# Fitting a helical minibinder to rifampin ADP-ribosyltransferase

How do you get a pair of helices to hold a surface where greasy side chains, charged groups and exposed loop backbone lie side by side? Covering the nonpolar parts is generally favorable, but every polar group buried along the way loses its water and needs a new partner. That is the problem posed by our target, the NAD(+)--rifampin ADP-ribosyltransferase of Actinomycetes.

Here is the target: MPSTPKPFEVHESGAFLHGTKADLAVGDLLVPGRRSNFEEGRIMNHVYVTQTLDAAVWGAELAAGEARGRIYIVEPQGPVQDDPNVTDKKLPGNPTRSYRTREPVRIVGEITDWVGHSPEQLQAMRDTLADLRRRGLAVIYD

And here is our starting minibinder, 76 residues long: MEELEELARLYLGAMIFTAQGYLGMIANYLERIRNAGEEEREELKRRLRRLLGYFYRDMSEMMRDFMREFLERLRR

Computed backbone of the complex, before any changes:
């Protein structure tokens, strides 16, 4: 039998996810102004959201801080735009369905039964980001 | 034709990266299942099935988007 889970167990198509290490509750508003995960000391002007679980897992794992990663189901309170850090400027398309907004997002649920990427994948990603920072190539469009 | 090649790199590259991410997550669940007691193992299997549902949906949506964009441009 095809099993279509409830929205908060396997989110509905088109739902937005936000990966983070913040401890939030349903009903909370997450506002722009959090510290950058990629450029230390920078205050971000957007909240970043995605419609793919894999991208949300990366967000949860790479978020600043020592807390465990969390993946929330969110409702943006205003318009969203393509995330320019993962989309091509010359071609239409947003393969990971990744977006950002200058408006708050409301927490409406949490995906609690996910696991992270392998330790090897995490280390490779962190090494890549560190190398880009050393070379001055870690540019974030915010 | 240059545009079509770059579009394929964008979408298929993202799909490959995403599939590799899911491979790691699947491996993580399989390791946990191998080490779990009887009761915990069944819950982990249920969660793995749900992960596979996410995998199927994410990849299907990406493939659908790729086909739409690629075929639209191929007609031009």
């Amino acid at each position: 039998m095809p099993s279509t889970p409830k929205p908060f167990e396997v989110h509905e198509s088109g739902a937005f996810l936000h990966g983070t290490k913040a401890d939030l509750a349903v009903g909370d508003l997450l506002v722009p102004g959090r510290r950058s995960n990629f450029e230390e000391g920078r205050i971000m002007n957007h909240v970043y959201v995605t419609q793919t679980l894999d991208a949300a897992v990366w967000g949860a794992e790479l978020a600043a801080g020592e807390a465990r990663g969390r993946i929330y189901i969110v409702e943006p309170q205003g318009p969203v735009q393509d995330d320019p850090n993962v989309t091509d400027k010359k071609l239409p398309g947003n393969p990971t369905r990744s977006y950002r907004t200058r408006e708050p997002v409301r927490i409406v649920g949490e995906i609690t039964d996910w696991v992270g990427h392998s330790p090897e994948q995490l280390q490779a990603m962190r090494d890549t980001l560190a190398d880009l920072r050393r070379r001055g190539l870690a540019v974030i469009y915010d | 034709m240059e545009e079509l090649e770059e579009l394929a790199r964008l979408y298929l590259g993202a799909m490959i990266f995403t599939a590799q991410g899911y491979l790691g997550m699947i491996a993580n669940y399989l390791e946990r299942i191998r080490n779990a007691g009887e009761e915990e193992r069944e819950e982990l299997k249920r969660r793995l099935r749900r992960l596979l549902g996410y995998f199927y949906r994410d990849m299907s949506e990406m493939m659908r988007d790729f086909m739409r964009e690629f075929l639209e441009r191929l007609r031009r």

Every structure and binding outcome here comes from computation, and none from measurement. Each candidate makes a substitution in the running best, which at first is the starting design.

## The middle of helix 1

We begin with F17R. The change is predicted to hurt binding severely. In the starting design, the binder's F17 rests against the target's W58 and M125, an aromatic ring and a thioether. With arginine there, no reliable bound arrangement emerges, so we have no new contacts to inspect. The likely trouble is a charge pushed against nonpolar neighbors. We keep F17.

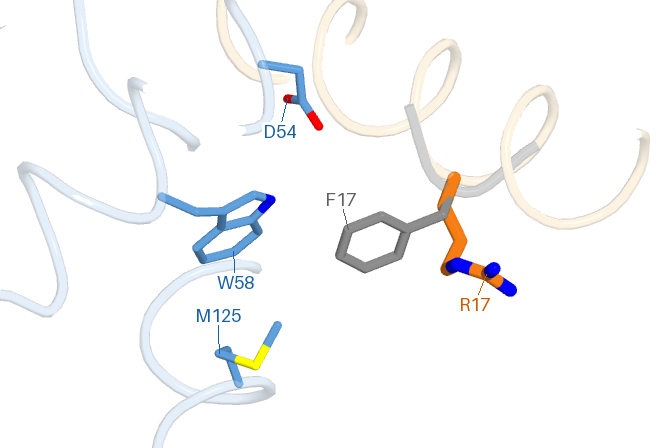
F17R laid onto the earlier design's pose, with the old side chain gray, the new one orange, and target residues D54, W58 and M125 blue. In every panel, a dashed line is a polar contact in that particular model; the discussion ignores those that don't recur across predictions.

Next door, T18K yields a binder that is predicted to grip the target far less firmly than the running best. The binder's T18 lies against the target's D54, so you might expect lysine to form a salt bridge. Instead, the binder can no longer be placed with confidence. Perhaps a spot that suits a compact threonine has no room for lysine's long chain. T18 stays.

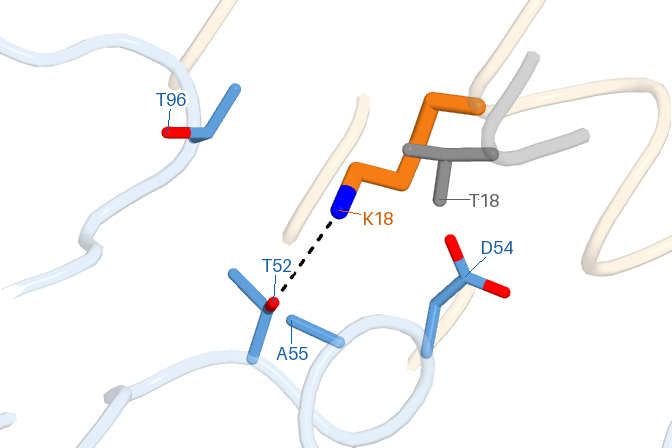
T18K, with target residues T52, D54, A55 and T96.

## The loop around the target's P92

Now Y11W: predicted binding improves over the running best. The tyrosine, on helix 1, contacts the target's G93 and P95 and hydrogen bonds to the backbone of N94. Tryptophan gives up that bond but lies across all three residues. Nearby, the binder's L7 picks up the target's P92, and its L10 shifts from the target's P95 to L91. A broader ring plausibly covers this glycine and proline surface better. We carry W11 forward.

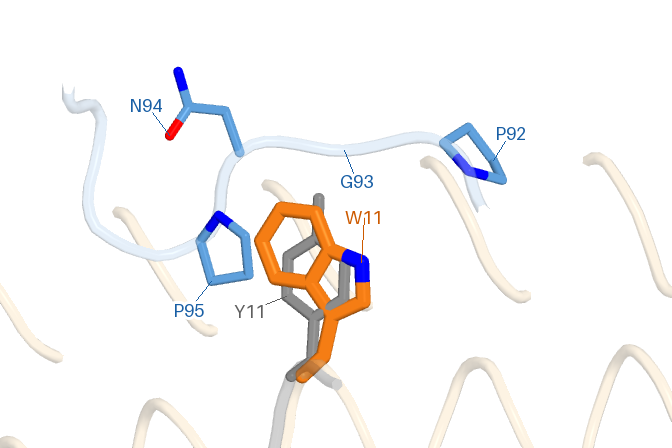
Y11W, with the target loop from P92 to P95.

On helix 2, the E69R change is roughly neutral for predicted binding. Glutamate only grazes the target's P92, and arginine only grazes P92 and G93. Elsewhere, the target's R97 swaps its salt bridge with the binder's D65 for one with D58. Neither side chain at position 69 seems to contribute much in this design, and we keep E69.

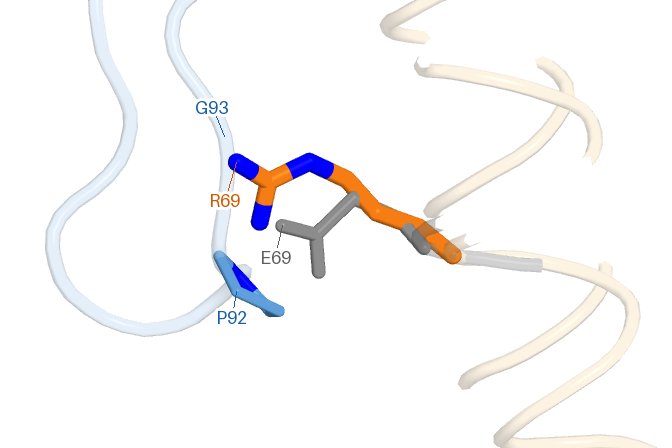
E69R, with target residues P92 and G93.

## Helix 2 and the center of the site

D58L yields a binder with a much weaker predicted grip than the running best. The binder's D58 sits against the target's T52 and hydrogen bonds to the backbone of L53. With leucine, the modelled complex is too uncertain to read. Leucine's side chain cannot accept a hydrogen bond, so I infer that it would leave a backbone amide without a partner. D58 stays.

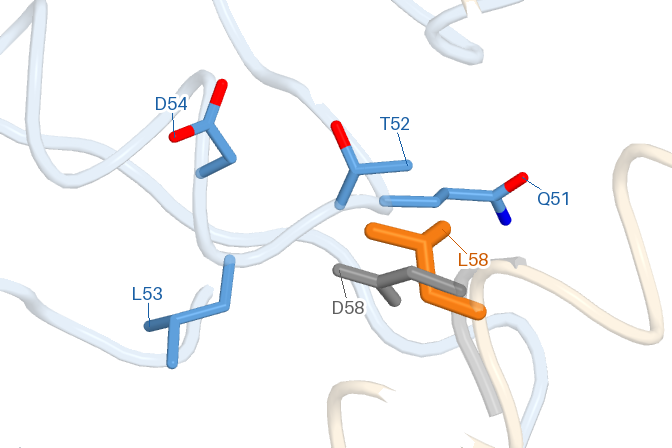
D58L laid onto the earlier design's pose, with target residues Q51, T52, L53 and D54.

Then R47Q: computed binding holds about steady versus the running best. Both arginine and glutamine lean on the target's D113, while the target's V115 exchanges contact with the binder's M25 for contact with R32. The positive charge at position 47 looks dispensable, but without a gain, R47 remains.

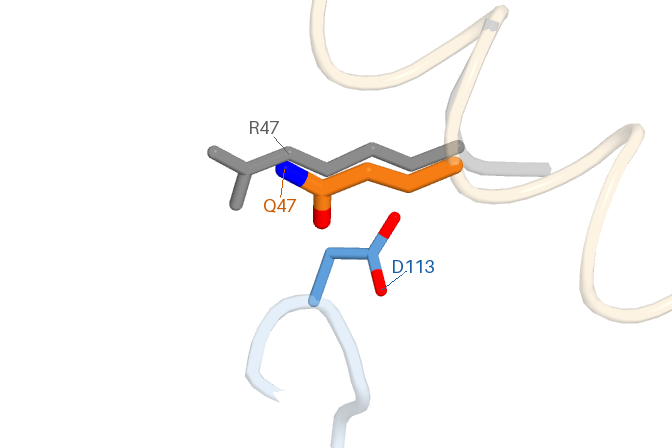
R47Q, with target residue D113.

The R57F change hurts predicted binding. The binder's R57 hydrogen bonds to the target's H11, whereas phenylalanine simply rests against H11 and E12. The binder's E61 also loses its hydrogen bond to the target's S13, and its R64 comes close to the target's similarly charged R97. Ring contact is apparently a poor trade for hydrogen bonds along this polar loop, and we keep R57.

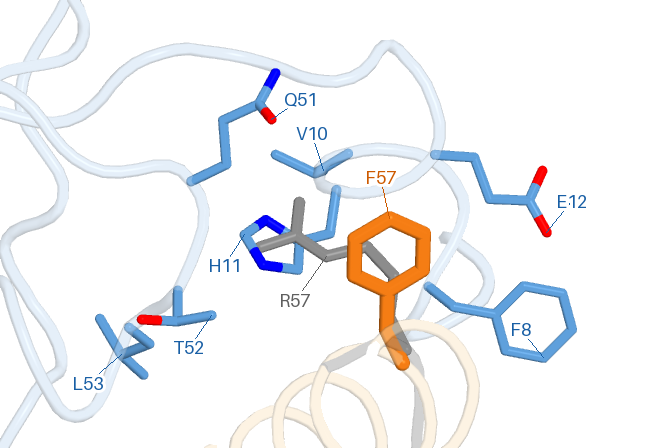
R57F, with target residues including V10, H11 and E12.

Across on helix 1, G21L yields a binder expected to hold the target far less firmly than the running best. The binder's G21 just brushes the target's D54, H117 and Q121, which might look like a gap waiting to be filled. Yet leucine leaves no trustworthy placement. Probably the helix passes so close to the target that a bulky side chain cannot fit. G21 stays.

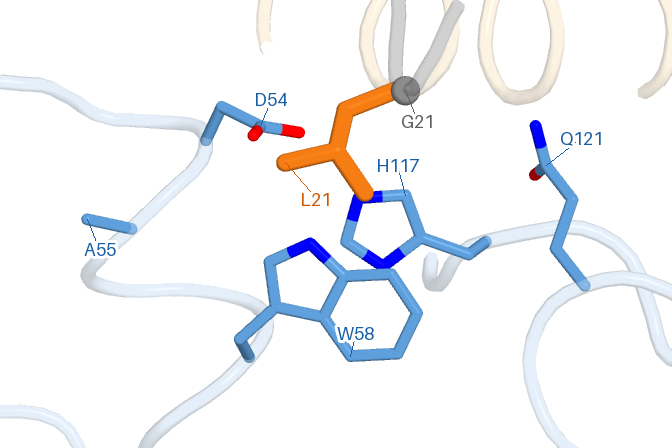
G21L laid onto the earlier design's pose, with target residues including D54, W58, H117 and Q121.

## The flanks of the interface

Near the end of helix 2 comes R73M: modelled binding improves over the running best. Both side chains contact the target's P92, but methionine does so without bringing a charge to the proline's nonpolar ring. The binder's E69 now settles against P92 as well. Together these may explain the gain, which comes even though the binder's R64 approaches the target's R97. M73 joins W11 in the running best.

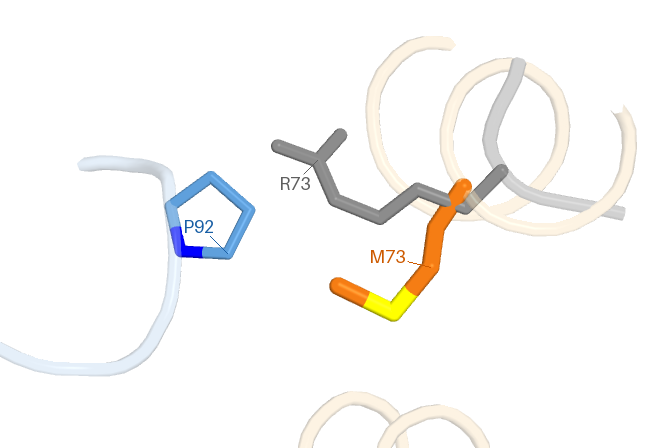
R73M, with target residue P92.

On this new background we revisit E69R, and the change is predicted to hurt binding. The binder's E69 now has a real contact with the target's P92, which arginine abandons for G93. That may be why a previously neutral substitution carries a cost: this time there is something to lose. We keep E69.

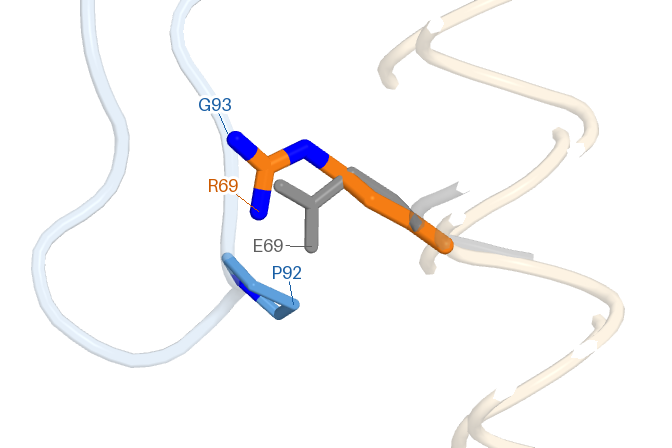
E69R, with the target's P92 and G93.

Back on helix 1, Q20L yields a binder computed to grip less firmly than the running best. Position 20 hydrogen bonds to the target's Q121 through its own backbone, and leucine preserves that bond. The contacts do not explain this loss. Q20 stays.

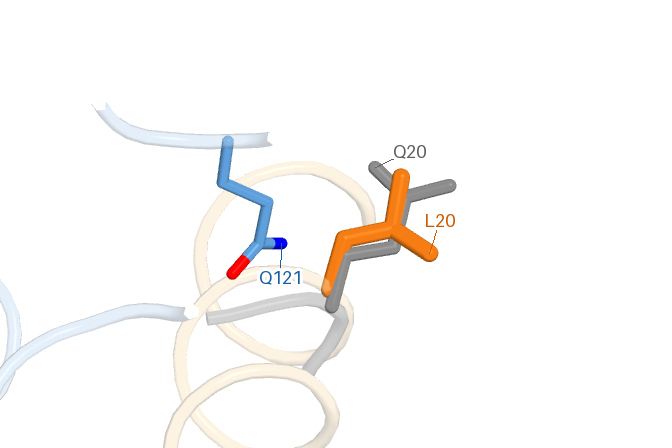
Q20L, with target residue Q121.

## Along the binding face of helix 1

Now W11G: predicted binding deteriorates sharply versus the running best. At this stage the binder's W11 covers the target's G93, N94 and P95 and hydrogen bonds to the backbone of P92. Glycine scarcely reaches P95, and the binder's L7 and L10 lose the target's P92 and L91, respectively. The ring seems to support a whole cluster of contacts, and it stays.

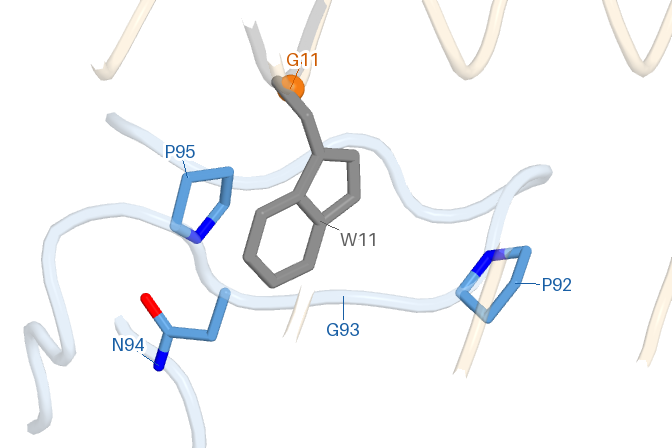
W11G, with target residues P92, G93, N94 and P95.

The L10F change is predicted to help binding. The binder's L10 contacts only the target's L91. Phenylalanine keeps that contact and extends to T87, D88 and P95. The larger, flatter side chain appears to span a stretch of loop that leucine cannot. F10 goes forward with W11 and M73.

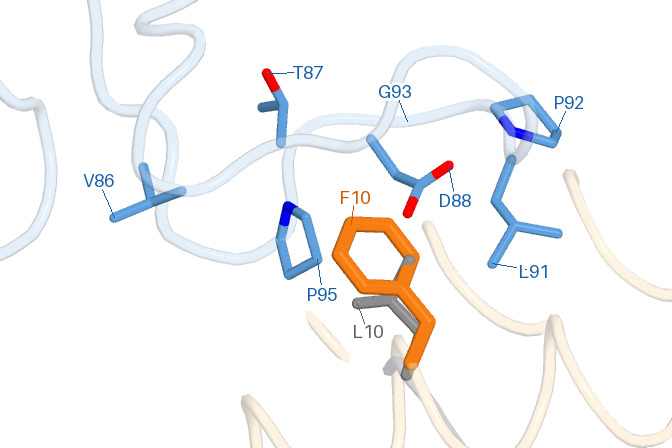
L10F, with target residues including T87, D88, L91 and P95.

W11R yields a binder whose modelled grip is far weaker than that of the running best. Arginine retains the hydrogen bond to the target's P92 backbone and the contact with P95, but loses G93. The binder's E61 also loses its bond to the target's S13. Taking tyrosine, tryptophan, glycine and arginine together, I infer that position 11 depends on broad aromatic coverage, which a hydrogen bond cannot replace. We keep W11.

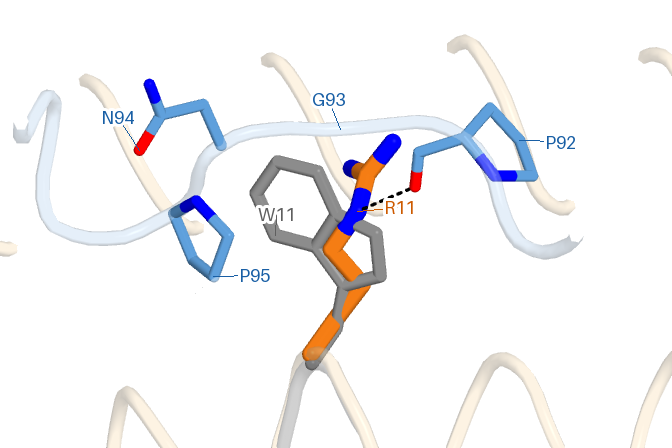
W11R, with the target loop from P92 to P95.

At the start of the helix we have E3M: predicted binding stays about level with the running best. Glutamate skims the target's L91, and methionine skims K90 and L91. Elsewhere, the binder's R50 loses a hydrogen bond to the target's E9 backbone at no evident cost. Position 3 is probably too peripheral for a greasier side chain to matter, and E3 remains.

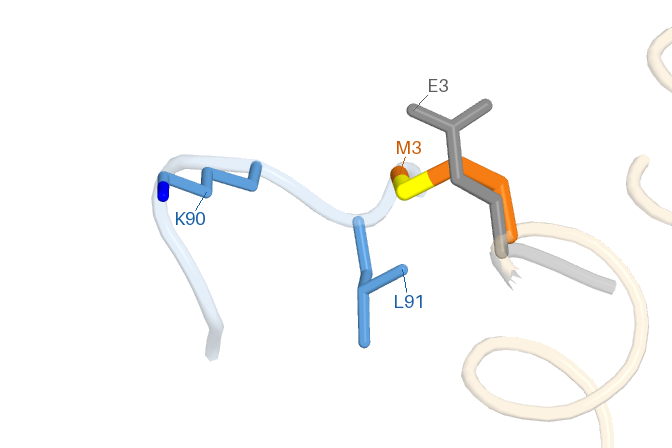
E3M, with target residues K90 and L91.

One turn along, the L7I change is expected to hurt binding. The binder's L7 touches both L91 and P92 of the target, while isoleucine keeps only P92. These two side chains are isomers, so shape is the likely cause: branching nearer the backbone seems to put L91 out of reach. L7 stays.

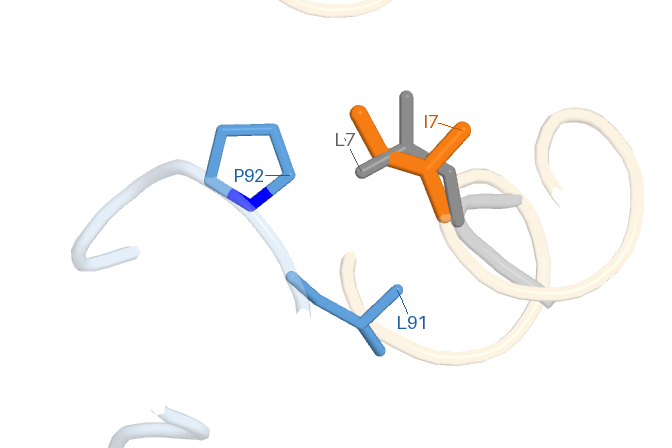
L7I, with target residues L91 and P92.

Farther along the helix, Y22K yields a binder predicted to hold on much less firmly than the running best. The binder's Y22 lies against the target's L53 and D54. Lysine loses L53 and hardly meets D54, and the bond from the binder's R50 to the target's E9 backbone disappears. Lost ring contact probably accounts for the drop, with no salt bridge to compensate. We keep Y22.

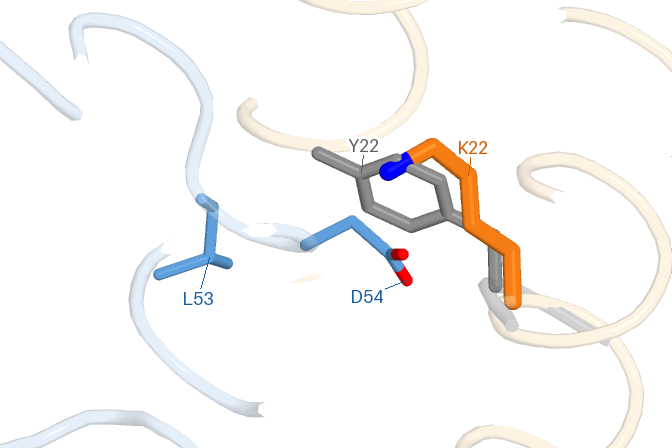
Y22K, with target residues L53 and D54.

## The interface as a whole

The best design overall carries L10F/Y11W/R73M. It is predicted to bind far better than the starting design, and its interface is modelled with confidence.

Here is its sequence: MEELEELARFWLGAMIFTAQGYLGMIANYLERIRNAGEEEREELKRRLRRLLGYFYRDMSEMMRDFMREFLEMLRR

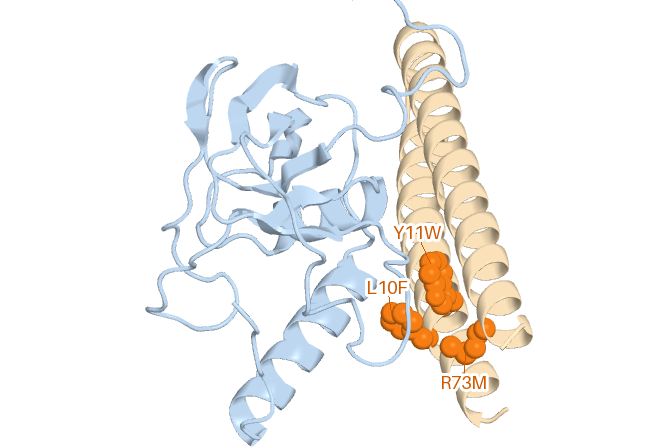
The whole final complex, with the target pale blue, the binder pale orange and the side chains changed by L10F/Y11W/R73M as orange spheres.

So what does this target want? Along its loop from T87 to P95, the predictions favor broad, largely nonpolar coverage from the binder: phenylalanine at 10, tryptophan at 11, leucine at 7 and methionine at 73, with E69 alongside. In the middle of helix 1, they favor rings at 17 and 22, facing the target's W58 and L53, with a compact threonine at 18 and glycine at 21. Glutamine fares better than leucine at 20, for reasons that remain unclear.

On helix 2, the predictions favor hydrogen bonding side chains, with the binder's D58 meeting the target's L53 backbone and its R57 meeting H11. Binder positions 3 and 47 tolerate the substitutions tried. The predictions argue against positive charge at 11, 17, 18 or 22, even where the target's acidic D54 is close by. They also disfavor stripping the side chain from 11, adding bulk at 21, and replacing the polar groups at 57 and 58 with hydrocarbon.